Replacements in a minibinder against ribosomal RNA large subunit methyltransferase H

The binder covered a surface of ribosomal RNA large subunit methyltransferase H, from a Planctomycetota bacterium, where helices and adjoining loops formed a nonpolar patch with charged edges. All structures and outcomes described here were computed, and none was measured in an experiment.

Target sequence: MAMRIVVVQSGRLRDAQIIALRDDYVKRFKRFGSLVVQEREPRDGTALWPDSSRWKVLVDERGDQHGSEAFARLIAQWTMRHGEVAFAVGGAFGHDPATSAGADAHLSLGAMTLPHQLAHVVLIEQVYRAASILAGTAYHHR

Starting design, a minibinder of 87 residues: GEEENRELAEYVRRMRIILEAAERFIEEGDYSPEEKRQILRNIIAMQEELASELEAALREEPSEELEALLRRVRRAIRELRRRLEAV

The predicted pose of the binder on its target:
Amino acid sequence: MAMRIVVVQSGRLRDAQIIALRDDYVKRFKRFGSLVVQEREPRDGTALWPDSSRWKVLVDERGDQHGSEAFARLIAQWTMRHGEVAFAVGGAFGHDPATSAGADAHLSLGAMTLPHQLAHVVLIEQVYRAASILAGTAYHHR
Amino acid sequence: GEEENRELAEYVRRMRIILEAAERFIEEGDYSPEEKRQILRNIIAMQEELASELEAALREEPSEELEALLRRVRRAIRELRRRLEAV
């Protein structure tokens, strides 16, 4: 099944190595479907969600955590039911209320703390891993 | 097998890029000493998990590529532990 994933990032990423890594994941994801990363400036009263969003997942520390196989099943279910899954990743100060209010689901990237600028690439890695599990390719990782 | 080892190596390389960026961001950001210590501990734990995965793969079959990565991961852990003590 071809997955259609959109990741909406609040703000603009400036680190060249992380930009290159993000772009590499987007390229590699083509064997599973499409992964699009959109950088959007937060604005009062305006949600970050693309107008075409069908299923909107808020990435937030208070959201649900999942192991890799559970996350893979969840993404498969979302893709099957809704076609496209959009994830919103917040900036240094979290999410605007409009973005939070529009969410259909909530996801936590896990208990480990990393600088907020990396949340989007951590998410993308987890989405890539989920797609790999669904396609039957293996990361032998725990 | 060879494909599994290649995918593991690629995963380790990508994760190391993320973790090295985390190190840069804690130096550039406005983190308290305790926040820096917590992030460093998390980076160390993630590097240790990478080492564990490399060690497991190497127990199944030899690989010069995975051995080189393991040496780099182990060196990074030693350097990170020194930084943690200095915070």

The target's nonpolar patch included Ile18, Leu21, Leu118 and Val121, along with Met112, Leu114 and Pro115 in a loop. Around it lay the target's Asp15, Asp24, Arg28, Glu125 and Arg129. The starting binder laid its first helix across the patch, while its second helix ran past the loop. Each step was made on the best design so far, called the working design, and was compared with it.

Step 1. E27R was predicted to be harmless, with little change either way. Neither Glu27 nor Arg27, in the binder's first helix, held a steady contact with the target, which probably explains why the charge could be reversed. The binder's Glu7 and Leu8 gained contact with the target's Tyr139 to no evident benefit, and the starting sequence remained the working design.

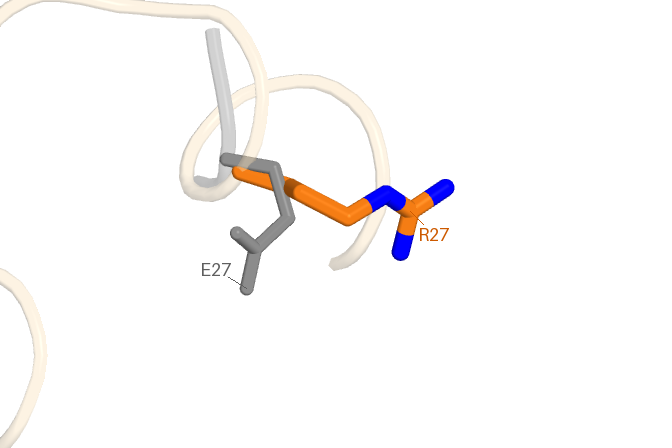
E27R is shown with the old side chain in gray and the new one in orange; target residues, blue in the close-ups, are too distant to be drawn here. The close-ups each come from a single predicted structure, whose polar contacts are dashed; the text follows the consensus of the predictions, so the two can differ.

Step 2. Y11R + F25M + A56E + R72E was predicted to be harmful and was not kept. In the binder's first helix, Tyr11 had rested against the target's Glu125, Arg129, Tyr139 and His141, with a hydrogen bond to Arg129. Arg11 touched only Arg129, bringing like charges together. The binder's Met25 preserved the contacts of Phe25 with the target's Pro115, Gln117 and Leu118, but not with Asp15. Binder positions 56 and 72 made no lasting target contact. A new salt bridge from the binder's Glu53 to the target's Arg129 accompanied these changes, and the setback could not be assigned to any one replacement.

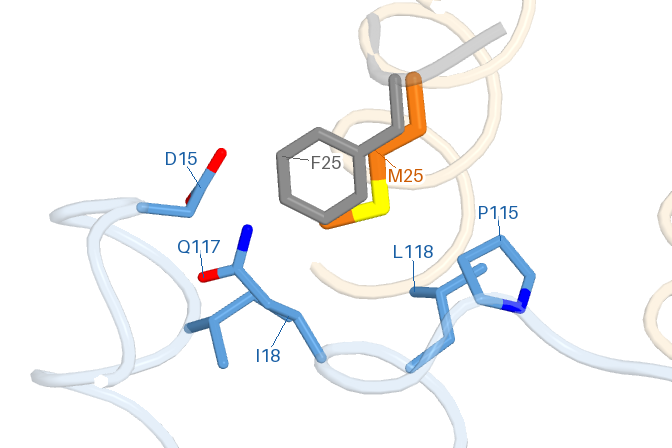
F25M is shown with the target's Asp15, Ile18, Pro115, Gln117 and Leu118.

Step 3. L8Y proved harmless in the prediction, but no better. Leu8, early in the binder's first helix, had no steady partner, whereas Tyr8 lay against the target's Tyr139 and hydrogen-bonded to its backbone. Elsewhere, contacts came and went: the binder's Arg13 paired with the target's Asp24, while its Ala22 and Met46 lost the target's Pro115 and Met112, respectively. Added contact at this edge apparently brought no net gain, and Leu8 stayed.

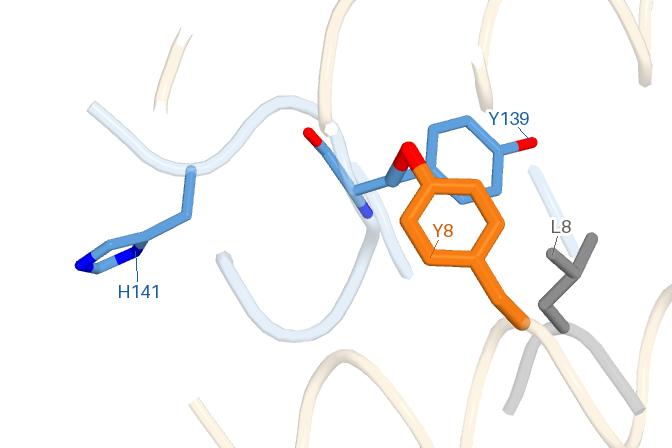
L8Y is shown with the target's Tyr139 and His141.

Step 4. E7Y + Y11N + I39V + E53N was predicted to be very harmful. The binder shifted on the target, and its new Tyr7 settled against the target's Tyr128, Ser132 and Ala138. The binder's Asn11 only grazed the target's Arg129, giving up the broad contact of the tyrosine ring, and Asn53 lost the hydrogen bond that Glu53 had made to the target's His141. Val39, in the binder's second helix, still met the target's Pro115 and also touched Leu114. Loosening positions 11 and 53 together may have unsettled this end of the interface, although no replacement was isolated. The set was discarded.

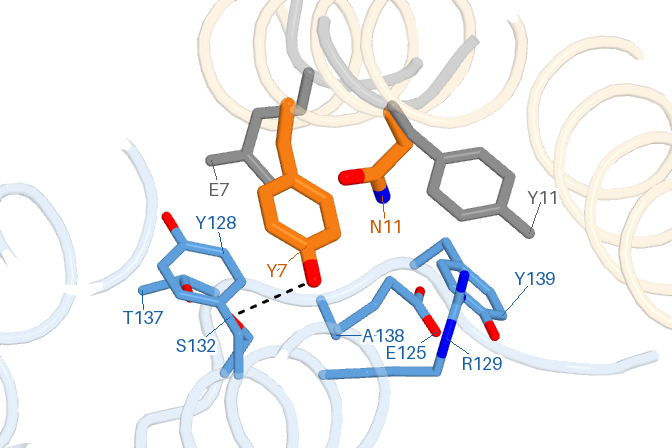
E7Y and Y11N are shown with target residues including Glu125, Tyr128, Arg129, Ser132, Ala138 and Tyr139.

Step 5. For F25D, the predicted effect was strongly harmful. Phe25, late in the binder's first helix, had covered the target's Asp15, Pro115, Gln117 and Leu118, whereas Asp25 reached only Pro115. A short, charged side chain probably left nonpolar surface uncovered and placed a carboxylate where it was poorly hydrated and near the target's own Asp15. Phe25 was retained.

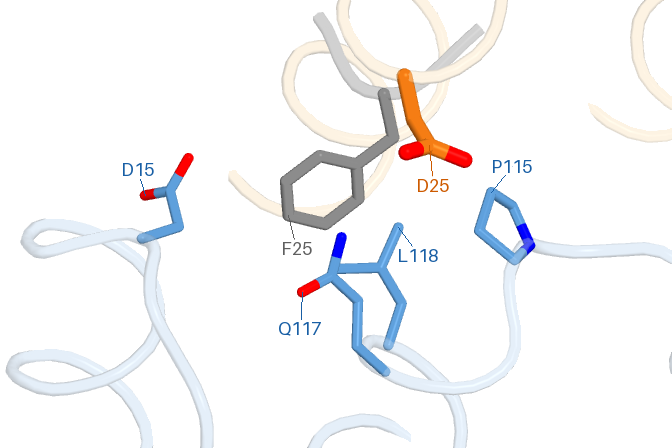
F25D is shown with the target's Asp15, Pro115, Gln117 and Leu118.

Step 6. G1S + Y11R + Q38N + E53D was predicted to be helpful and became the working design. The binder moved to a position in which its Arg11 formed a salt bridge with the target's Glu125, while still lying against the like-charged Arg129. In the binder's second helix, Asp53 paired with that same Arg129, replacing the contact of Glu53 with the target's His141. The binder's Asn38 met the target's Met112, where Gln38 had lacked a steady partner, and Ser1 stayed clear of the target. Complementary pairing with both Glu125 and Arg129 was a plausible source of the gain. Y11R had also been part of the harmful set in step 2, without the bridge to Glu125, so it could not be credited alone.

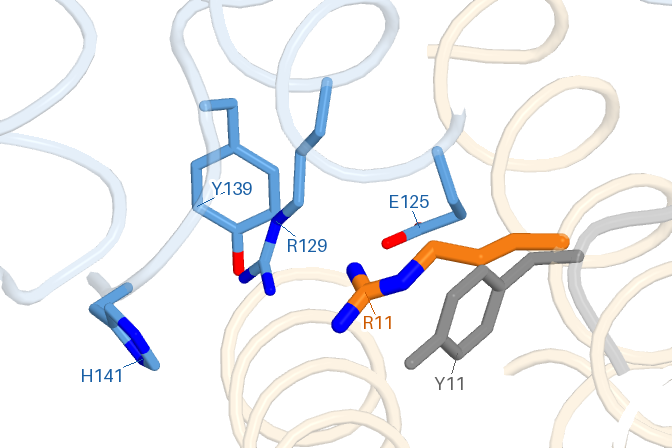
Y11R is shown with the target's Glu125, Arg129, Tyr139 and His141.

Step 7. M15L was predicted to be helpful and was carried forward. Met15, in the middle of the binder's first helix, had only brushed the target's Glu125, whereas Leu15 rested against it. The binder's Ile18 also regained contact with the target's Val121, which had been lost in step 6. Leucine is branched and less flexible than methionine, and it may have seated the helix more snugly on the patch.

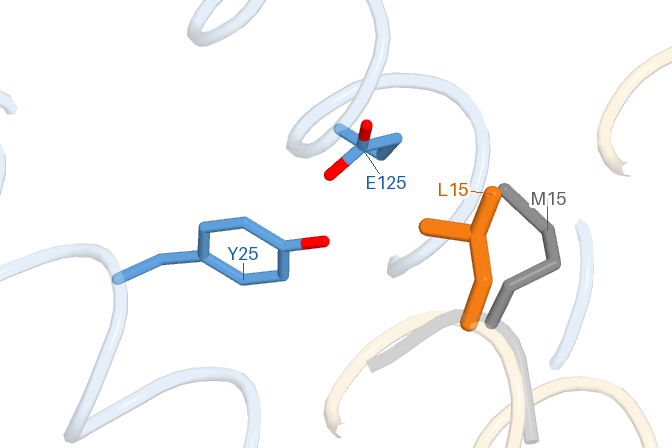
M15L is shown with the target's Tyr25 and Glu125.

Step 8. The prediction for N38E was harmless, with no clear gain. The binder's Asn38 had touched the target's Met112 and hydrogen-bonded to the backbone of Thr113. Glu38 spread along the target's Gly110, Ala111 and Met112 and bonded to the backbone of Ala111 instead. Meanwhile, the binder's Arg14 lost its polar links to the target's Tyr25 and Glu125. The loop seemed able to accommodate different polar side chains, and Asn38 was kept.

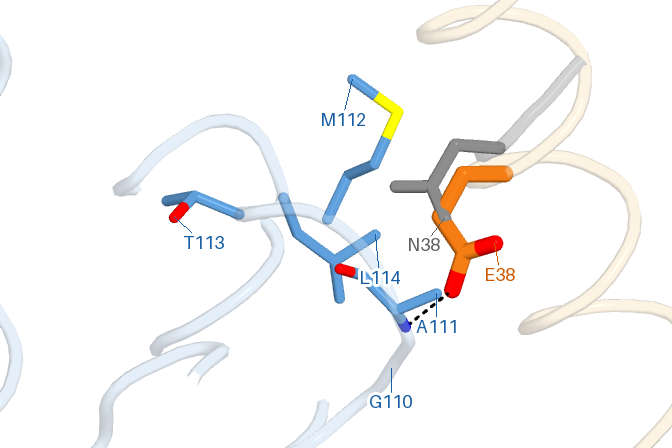
N38E is shown with the target's loop from Gly110 to Leu114.

Step 9. N42S was predicted to be harmless, leaving the working design unchanged. Asn42, in the binder's second helix, had hydrogen-bonded to the backbone of the target's Leu109 and lain against Leu114. Ser42 kept only the contact with Leu114. The hydrogen bond therefore seemed to be worth little, perhaps because it merely replaced a bond to water.

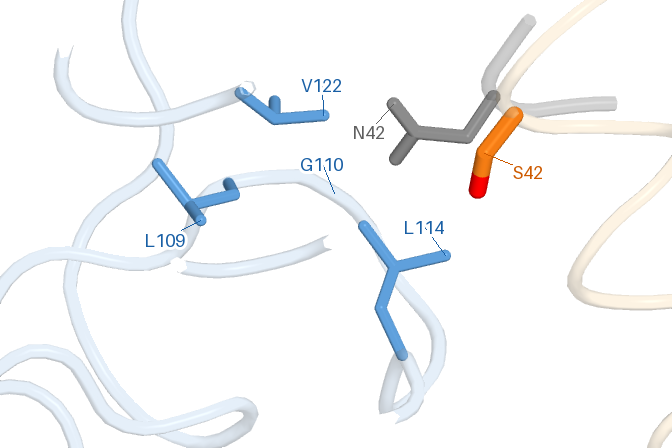
N42S is shown with the target's Leu109, Gly110, Leu114 and Val122.

Step 10. I18R was rejected, being predicted to be severely harmful. The binder's Ile18 had sat on the target's Leu21 and Val121, at the center of the patch. Arg18 left Leu21 and stretched along the target's Val121, Val122 and Glu125, while the binder's Arg11 lost its salt bridge to Glu125 and its packing against Arg129. A long, charged side chain probably fitted this nonpolar site poorly and disturbed the neighboring charge pair as well.

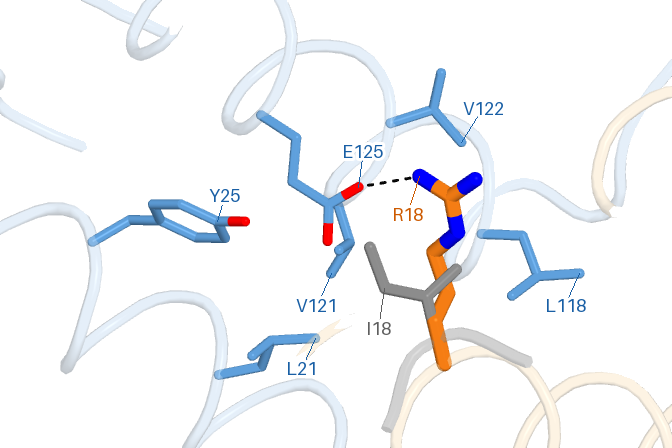
I18R is shown with the target's Leu21, Tyr25, Leu118, Val121, Val122 and Glu125.

Step 11. F25M, this time alone, was predicted to be harmless. The binder's Met25 held on to the target's Gln117 and Leu118 but gave up the contacts of Phe25 with the target's Asp15 and Ile18. Set beside the outcome for aspartate in step 5, this suggested that the position needed nonpolar bulk more than an aromatic ring. With nothing gained, Phe25 remained.

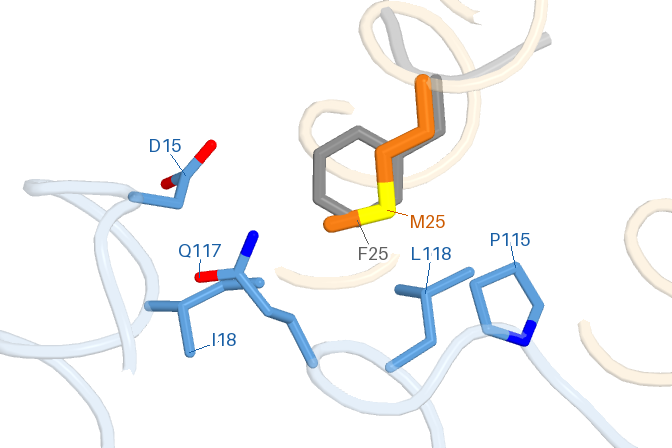
F25M is shown with the target's Asp15, Ile18, Pro115, Gln117 and Leu118.

Step 12. N42V entered the working design, having been predicted to be helpful. Like serine in step 9, the binder's Val42 gave up the hydrogen bond to the target's Leu109 and stayed against Leu114. Unlike serine, it offered that leucine a branched, nonpolar surface, the likely reason for the difference. The binder's Asn38 also gained a hydrogen bond to the backbone of the target's Ala111. The improvement came even though the binder's Arg14 lost its links to the target's Tyr25 and Glu125.

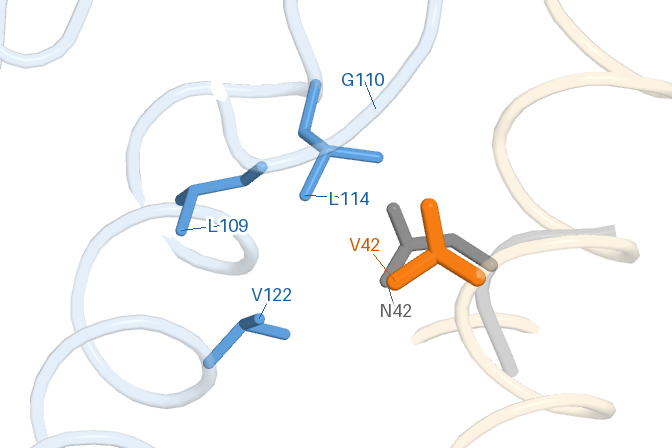
N42V is shown with the target's Leu109, Gly110, Leu114 and Val122.

Step 13. R13L made little difference and was predicted to be harmless. Arg13, in the binder's first helix, had formed a salt bridge with the target's Asp24 while lying near the like-charged Arg28. Leu13 had no steady contact with the target. The lost attraction and the relieved repulsion may have roughly cancelled, or both may have been weak at this edge. Arg13 was left in place.

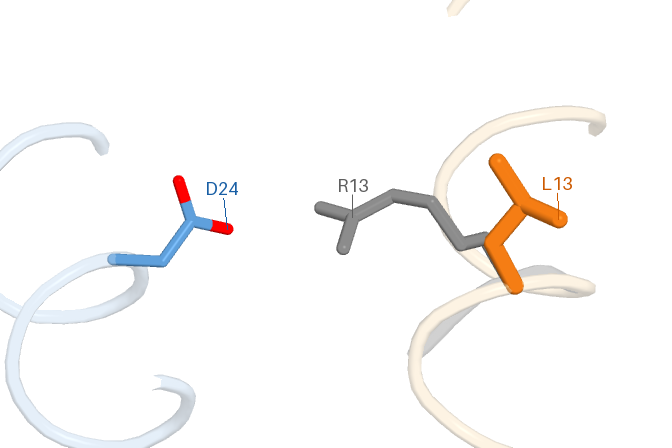
R13L is shown with the target's Asp24.

Step 14. I39G was predicted to be harmful and was dropped. Ile39, in the binder's second helix, had rested on the target's Pro115, whereas Gly39 scarcely reached Leu114. Removing the side chain probably left a gap against the loop, and glycine also tends to destabilize helices. The binder's Arg14 recovered its links to the target's Tyr25 and Glu125 and touched Tyr128, but this did not make up the loss.

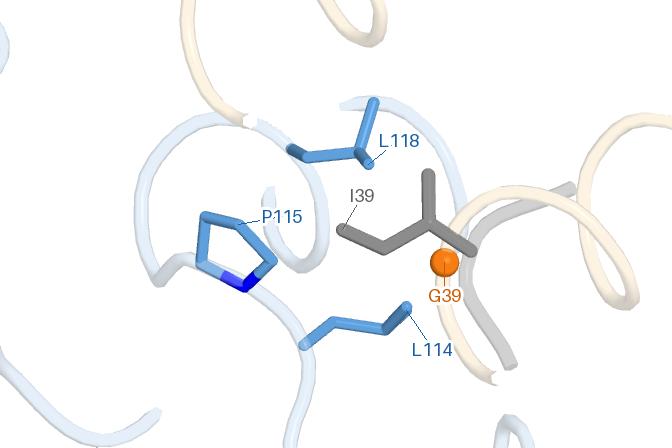
I39G is shown with the target's Leu114, Pro115 and Leu118.

Step 15. Taken together, E4S + E10D + R11D + N38S was predicted to be harmless, though not an improvement, and was not adopted. The binder's Asp10 and Asp11 lost steady contact with the target, ending the salt bridges of Glu10 to the target's Arg28 and of Arg11 to its Glu125. Their like-charge approaches to the target's Asp24 and Arg129 disappeared too. The binder's Ser4 reached the target's Tyr139, and Ser38 kept a hydrogen bond to the backbone of the target's Met112. Gains may have offset losses, but these salt bridges did not appear indispensable.

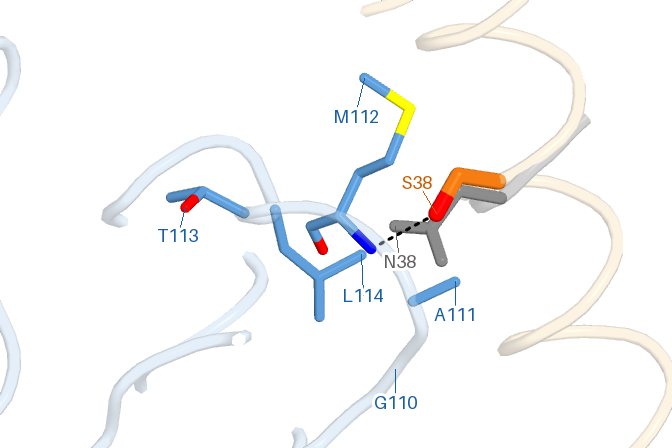
N38S is shown with the target's loop from Gly110 to Leu114.

Step 16. R11F + I18F + R24I + N38V was predicted to be extremely harmful and was discarded. The variant could not be placed reliably on the target, so its contacts could not explain the result. The replacements removed the side chains behind the binder's salt bridges from Arg11 to the target's Glu125 and from Arg24 to its Asp15, as well as the polar side chain of Asn38. They also put a bulkier ring at binder position 18, facing the target's Leu21 and Val121. Crowding there was possible, but no single cause was established.

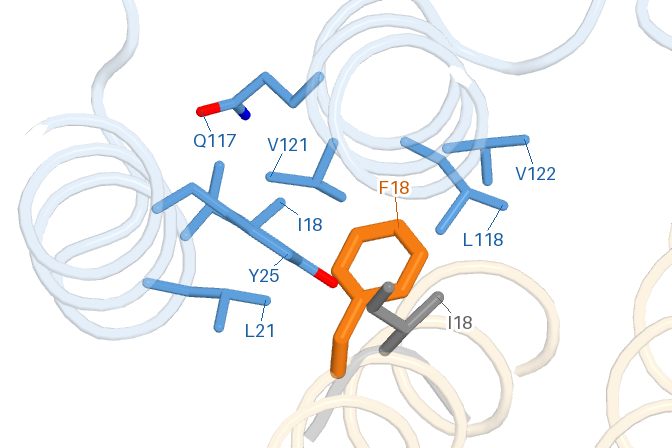
I18F is shown with the variant laid onto the earlier design's pose, among target residues including Leu21, Tyr25, Leu118, Val121 and Val122.

The best design overall was the one reached in step 12, carrying G1S + Y11R + M15L + Q38N + N42V + E53D. It was predicted to be far better than the starting design, and its interface was modelled with confidence.

Final design: SEEENRELAERVRRLRIILEAAERFIEEGDYSPEEKRNILRVIIAMQEELASDLEAALREEPSEELEALLRRVRRAIRELRRRLEAV

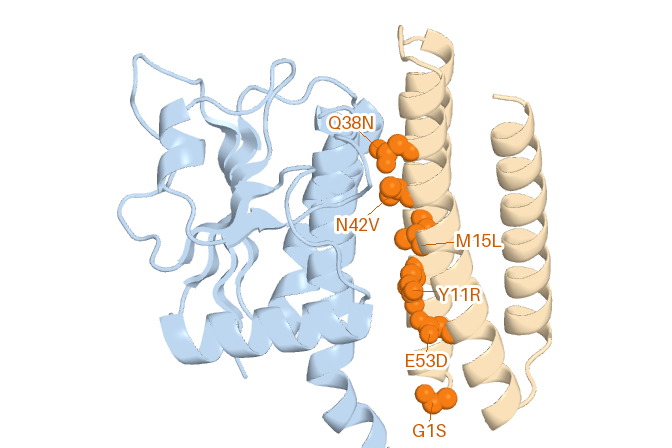
The whole final complex is shown with the target in pale blue, the binder in pale orange and the side chains that differ from the start as orange spheres.

The predictions favored a binder that covered the target's nonpolar patch with well-fitted nonpolar side chains. In the first helix, this meant isoleucine at binder position 18 against the target's Leu21 and Val121, phenylalanine or methionine at 25 against Gln117 and Leu118, and leucine at 15 against Glu125. In the second helix, it meant isoleucine at 39 against the target's Pro115 and valine at 42 against Leu114, where nonpolar contact appeared more useful than a backbone hydrogen bond.

The edges were more permissive. Binder position 38 accepted several polar side chains beside the target's Met112. Arginine at 11 and aspartate at 53, facing the target's Glu125 and Arg129, were favored as part of a set, while the salt bridges from binder positions 10, 11 and 13 could be given up in some variants without a predicted cost. The changes most clearly disfavored were arginine at 18, aspartate at 25 and glycine at 39, which suggested keeping charge off the nonpolar patch and leaving no gap against the target's loop.